# A helical minibinder against an actinomycete alpha/beta hydrolase

The starting design is a 70-residue helical minibinder, rich in lysine and glutamate. The prediction finds no reliable placement for it on its target, an alpha/beta hydrolase from Actinomycetes.

Target sequence: MTEIPGHLRPFVLSPAELEPERTGSIDSYVPHGDGPFPAVVLLHGGPLPPDLRPTPRDWPVYRGYGALLASRGLVAAVVDHRLHVLQNADGVVLDYPTAAEDVTAAVDAVRADPRVDADRIVVWFFSGGGLLSADWLREPQAWLRGVALTYPALAPLPGWPVDPRFRPVEAVAGAVSRQVPIVLTRVGLEKPEIAETVARFLAAADAARRPVEIVDVPHGQHSFDVLDHTDESREAVQRMVAQVEKLLG

Starting design: SDEEEEEKEKIKKLIGQIKELADKDNPKVKKILEKAKSVDLDDEEERKKFLKELKKMIKELMVKKALENI

Predicted complex (target, then binder):
């Protein structure tokens, strides 16, 4: 019996199919109708082996979010960024700096699309991609309407050699000229090491008086949105999308 | 030599990292940690070979962790 790898299992929702427009590393899911539309930039987790195929923009979860968001009148940009596990003479490298460059370039490209309202943007980080949020929490631009996080890692996991730049706990604790809104999906059956980073992040946000809107999935595991085909999961995804819509106004 | 001391320090660091990354009962890790007790780090050939084995082990452990967390 052939098992489907977890990350390739079907999305828990079945939005109407929509084929994206593929340009470079970005798949753009564009709503029907006249724009300009608000936009969500979807930033997959990792780090990943660089030879892993299919790449994340072809995973059912990100295609599913793309179609779902477009059905709600939002442009969804699914980005194949290079958050990779590499090896050099000195050991393993988790290439967060390259991923961060790709994220910035992708956001710039999305904002330059005439179908996109450049002043209504949310960036949405998943899983190990959560560490990339540090830049966006520390120095949010005026056009950024929020940071969305789903089952995120928000500090390096034990043994992960992550560049010191990528510390969301420190970013949310620091003095900033502007507090960008934060929405976060928290799964109840999370891996303990990831759950610890979320607890630390939320404690730091609370100490800094930074509100975080939490969508709880009490019986969900990491990647619940493909692994746990339950009404709880489907409702949680819908609530998270509603929160993202609220940020975009 | 400076290179020899750098490689010995690197081996020490990689062993520590492997212990943090691996499940306690990982048989490949147990085997490599037992080998660490007997390898002659003053022998250039043995040292470089062991360093290569440790780098390979860390990559395998990190790839495994990456796939478990997506």

All structures and outcomes here are computed, with each design judged at its modelled interface, and none is measured. Each design is made from, and compared with, the best one so far, called the reference.

## Side chains of helices 1 and 3

E20D, in binder helix 1, leaves the ranking about level. Aspartate keeps the negative charge on a shorter side chain. Neither version has a dependable position on the target, so the start remains the reference.

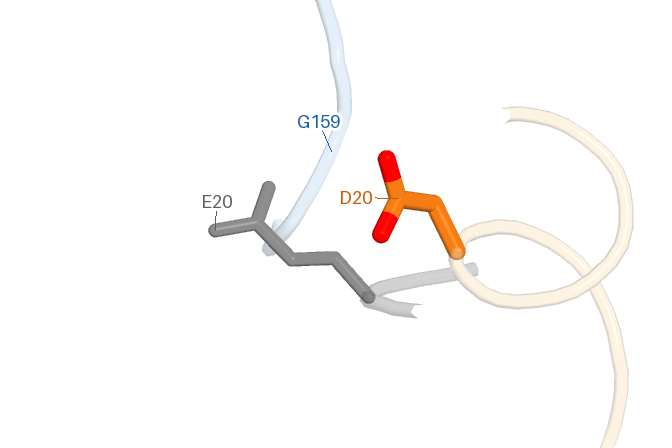
E20D near target Gly159, with the old side chain gray, the new one orange and the target blue. Dashes in these pictures mark polar contacts in a single prediction; a bond that most other predictions lack is treated as absent in the text.

I58K, in helix 3, ranks lower. A charge in place of a branched hydrocarbon may disturb packing, but the binder's placement is too uncertain for contacts to explain the result.

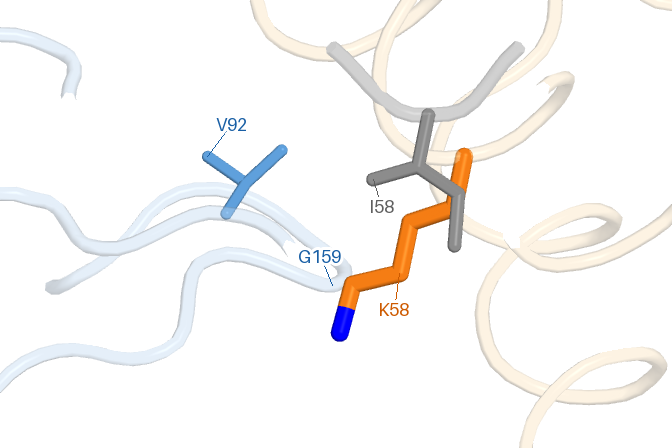
I58K with target Val92 and Gly159.

Q17V makes no appreciable difference. Exchanging a polar amide in helix 1 for a small nonpolar group leaves the placement unresolved, and glutamine stays.

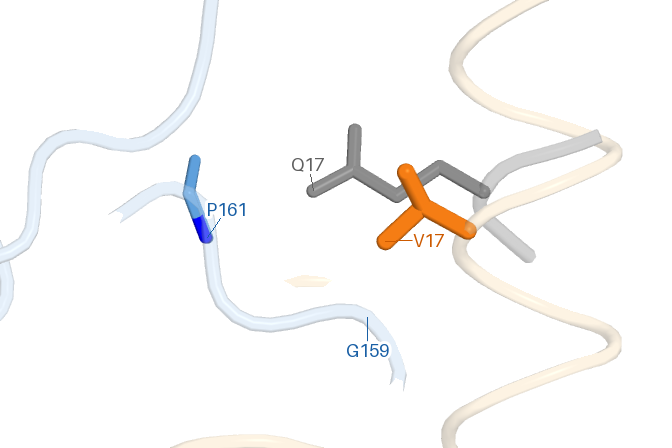
Q17V with target Gly159 and Pro161.

With M62Y, the design scores about the same as the reference. An aromatic ring replaces a flexible chain in helix 3, but no trustworthy interface emerges, and methionine stays.

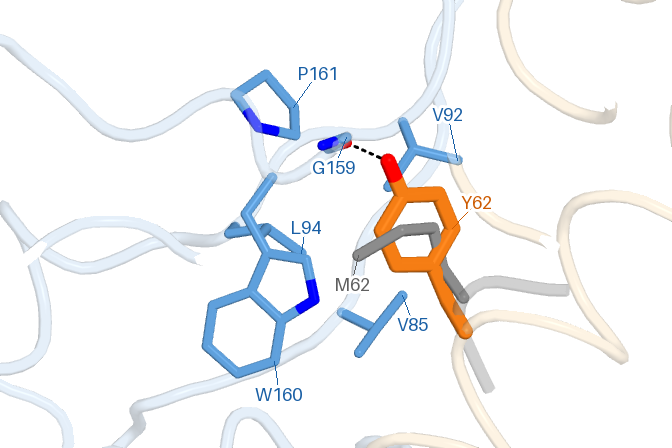
M62Y with target Val85, Val92, Leu94 and Trp160.

## The face of helix 3

L67M comes out ahead in the prediction and becomes the reference. The binder now takes a definite position, with its Met67 against target Pro49 and Leu52. Methionine is longer than leucine and unbranched, which may help it settle onto this nonpolar loop.

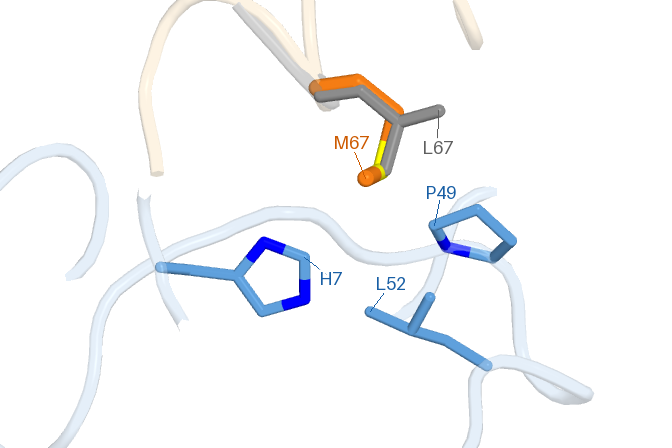
L67M with target His7, Pro49 and Leu52.

K59F ranks far higher and is carried forward. Binder Lys59 rested against target Gln87 alone, whereas the phenyl ring lies along the target strand at Val85, Leu86 and Gln87. Binder Lys55 and Ile58 also gain contact with target Gly91. Broader nonpolar coverage of the strand probably explains the gain, which comes despite a lost salt bridge between binder Lys65 and target Glu193.

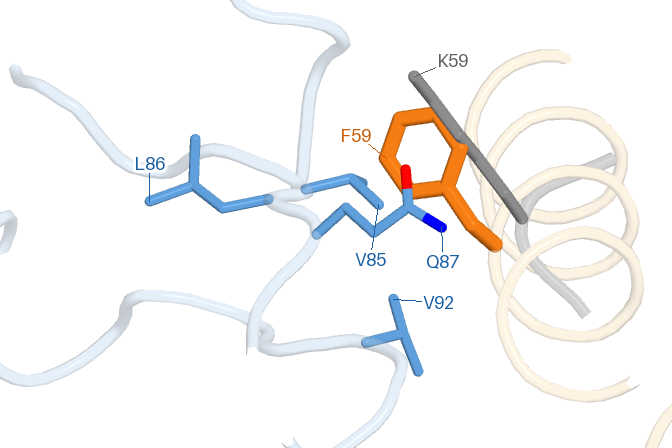
K59F with target Val85, Leu86, Gln87 and Val92.

The predicted effect of F59W is roughly neutral. Tryptophan covers the same strand residues, while binder Lys55 and Ile58 lose contact with target Gly91. The larger ring appears to add nothing, so the reference keeps phenylalanine.

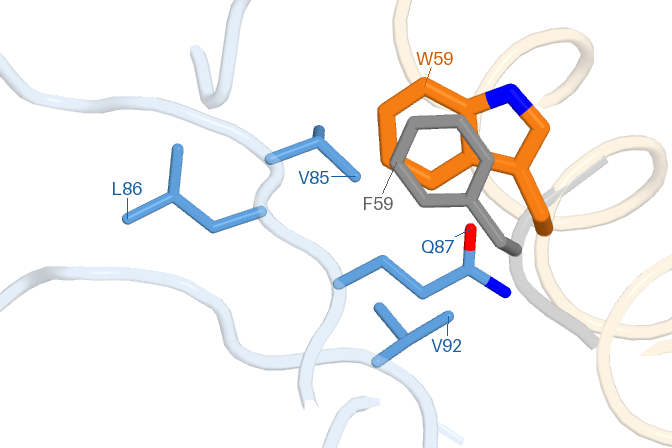
F59W with target Val85, Leu86, Gln87 and Val92.

E68Y scores below the reference. The backbone hydrogen bond from this position to target Lys191 persists, tyrosine adds packing against that lysine, and binder Lys65 regains its salt bridge with target Glu193. These gains do not explain the decline. One possibility is that a negative charge near target Lys191 is worth more than a ring.

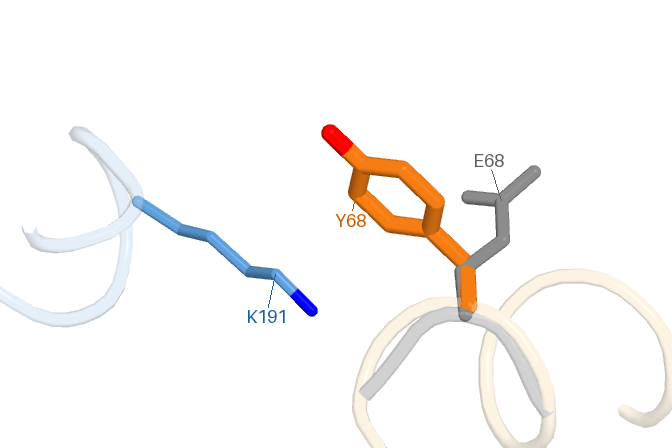
E68Y with target Lys191.

## Nonpolar contacts on both helices

For L21V, in helix 1, the predicted effect is positive, and this design becomes the reference. Both side chains sit against target Gly159. With valine, binder Gln17 also packs against that glycine, while binder Lys55 loses a backbone hydrogen bond to target Gln87. Glycine has no side chain, so a shorter partner may let the helix fit more closely against the loop.

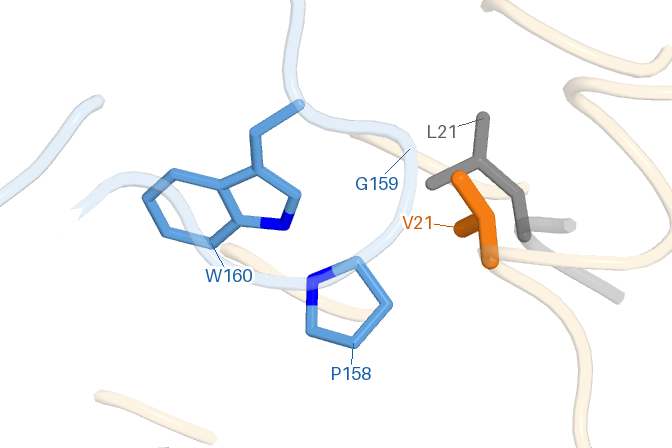
L21V with target Pro158, Gly159 and Trp160.

M62L comes out behind in the prediction. Binder Met62 reaches a hydrophobic cluster of target Val85, Val92, Leu94 and Trp160. Leucine keeps target Val92 and Trp160 and picks up Pro161, but gives up Val85 and Leu94. Although contacts also shift elsewhere on helix 3, the likely cost is that a shorter, branched chain cannot span the cluster.

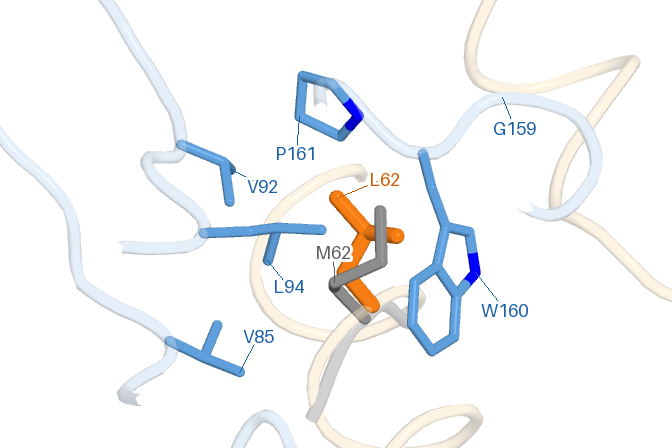
M62L with target Val85, Val92, Leu94, Trp160 and Pro161.

M67I ranks alongside the reference and is not adopted. Isoleucine retains the contact with target Pro49 and loses the one with Leu52, which therefore seems dispensable at this stage. Since isoleucine is branched too, branching alone is unlikely to explain why the original leucine did less well than methionine.

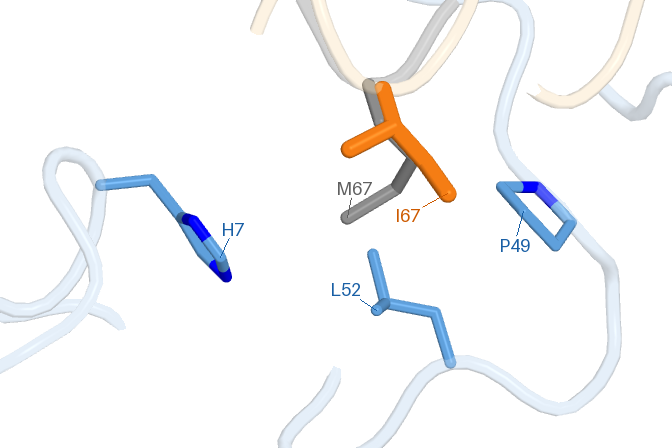
M67I with target His7, Pro49 and Leu52.

## Helix 1 and the target's loops

The L14Y design ranks lower. Binder Leu14 only grazes target Asp90, whereas tyrosine hydrogen-bonds to that residue's backbone and lies against target Gly91. Meanwhile binder Lys55 and Ile58 lose their packing against the same loop. Tyrosine may crowd them, but similar losses occur in designs that rank level, so the cause is uncertain.

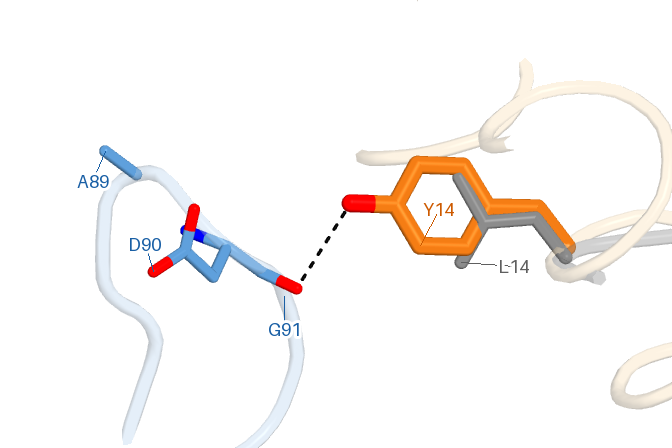
L14Y with target Ala89, Asp90 and Gly91.

Q17V, now made on the current reference, has a negative predicted effect. Binder Gln17 both packs against target Gly159 and hydrogen-bonds to its backbone. Valine's side chain cannot form that bond and hardly reaches the glycine. A replacement that was neutral in an unplaced binder can evidently matter once the residue has a partner.

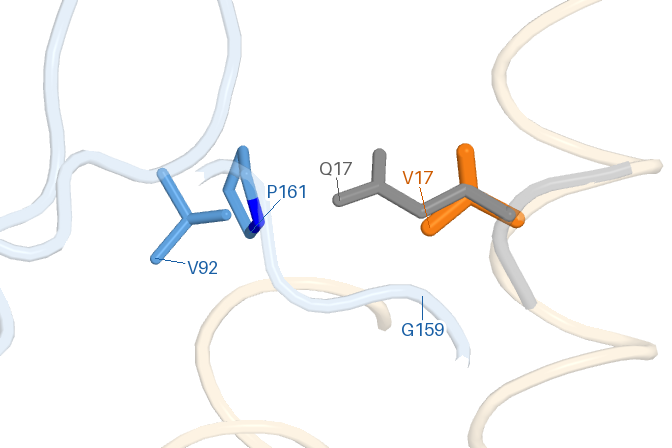
Q17V with target Val92, Gly159 and Pro161.

Q17I scores below the reference. Isoleucine is larger than valine, yet it too loses the hydrogen bond and only brushes target Gly159. Together, these designs suggest that the exposed backbone here calls for glutamine's reach and polar tip.

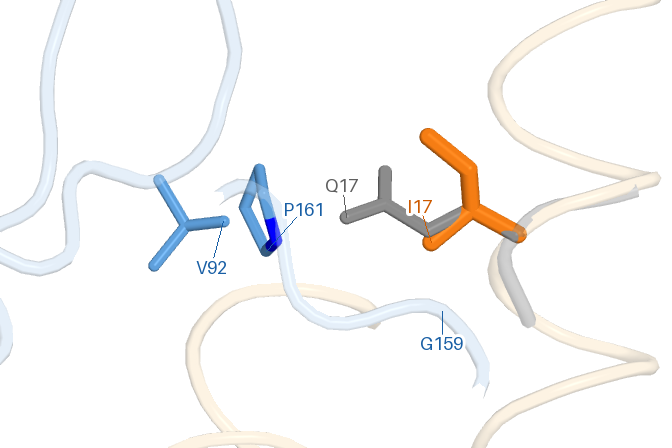
Q17I with target Val92, Gly159 and Pro161.

## Helix 3 and the binder's C-terminus

With F59L, the design comes out behind. Leucine touches target Gln87 and Val92 but leaves Val85 and Leu86, and nearby packing by binder Lys55 and Ile58 is reduced. Phenylalanine and tryptophan both cover the strand from Val85 to Gln87, while lysine and leucine do not. A broad aromatic face thus seems to matter beyond simple hydrophobicity.

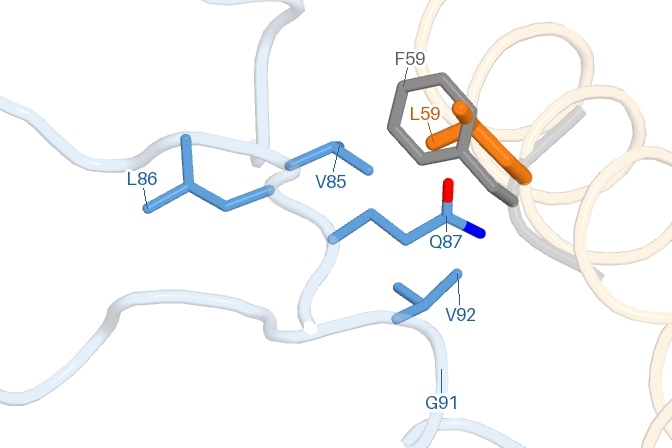
F59L with target Val85, Leu86, Gln87 and Val92.

A66G leaves the ranking essentially unchanged, and alanine stays. Binder Ala66 makes only glancing contact with target Pro47, and glycine is similarly marginal against target Gly46 and Pro47. Contacts are gained and lost elsewhere along helix 3, but the methyl group itself appears to contribute little.

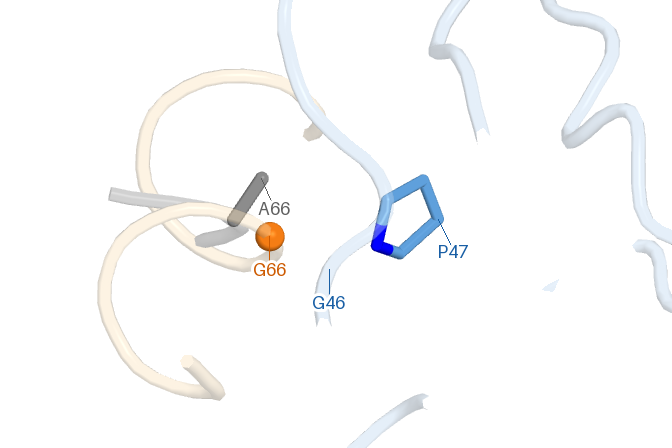
A66G with target Gly46 and Pro47.

I70S, at the binder's C-terminus, ranks lower. Isoleucine nestles among target His7, Leu48 and Trp59, and its backbone hydrogen-bonds to target Ser223. Serine retains only the contact with target Trp59. It is probably too small and polar to fill this site and hold the end of the chain in place.

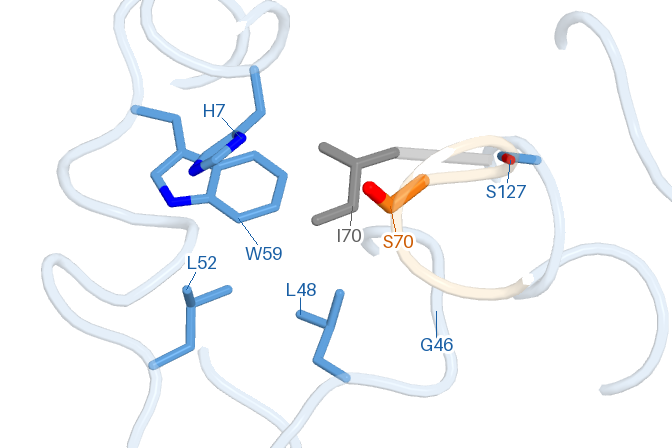
I70S with target His7, Leu48 and Trp59 and their neighbours.

## The whole interface

The best design overall is L21V/K59F/L67M. It ranks far higher than the start, and its interface is predicted with confidence.

Final design: SDEEEEEKEKIKKLIGQIKEVADKDNPKVKKILEKAKSVDLDDEEERKKFLKELKKMIFELMVKKAMENI

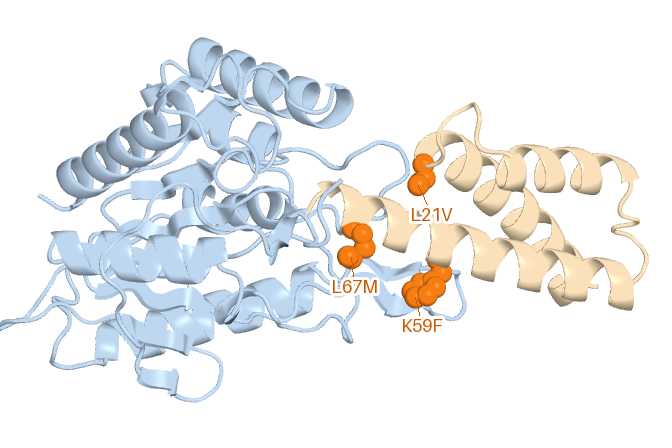
The final complex, with the target pale blue, the binder pale orange and the L21V/K59F/L67M side chains as orange spheres.

The predictions favor a binder whose helix 3 presents a largely nonpolar face. Binder position 59, the site of the largest gain, does best with an aromatic ring across target Val85, Leu86 and Gln87. Position 62 favors methionine over leucine for reaching the cluster around target Leu94 and Trp160. Position 67 accepts methionine or isoleucine against target Pro49, and position 70 favors a bulky hydrophobic side chain beside target Leu48 and Trp59. The backbone of binder residues 68 to 70 adds modelled hydrogen bonds to target Lys191, Ser127, His222 and Ser223.

On helix 1, the predictions favor a close fit to target Gly159, with a compact valine at binder position 21 and a hydrogen-bonding glutamine at 17. Binder Glu20 also contacts that loop, and binder Lys10 forms a salt bridge with target Asp90, though neither is varied once the binder is placed.

The predictions argue against branched nonpolar side chains at binder position 17, lysine or leucine at 59, leucine at 62 and serine at 70. Lysine at 58 is also disfavored, though tried only before the binder has a settled position. So is tyrosine at 14 or 68, where extra contacts come with a lower rank.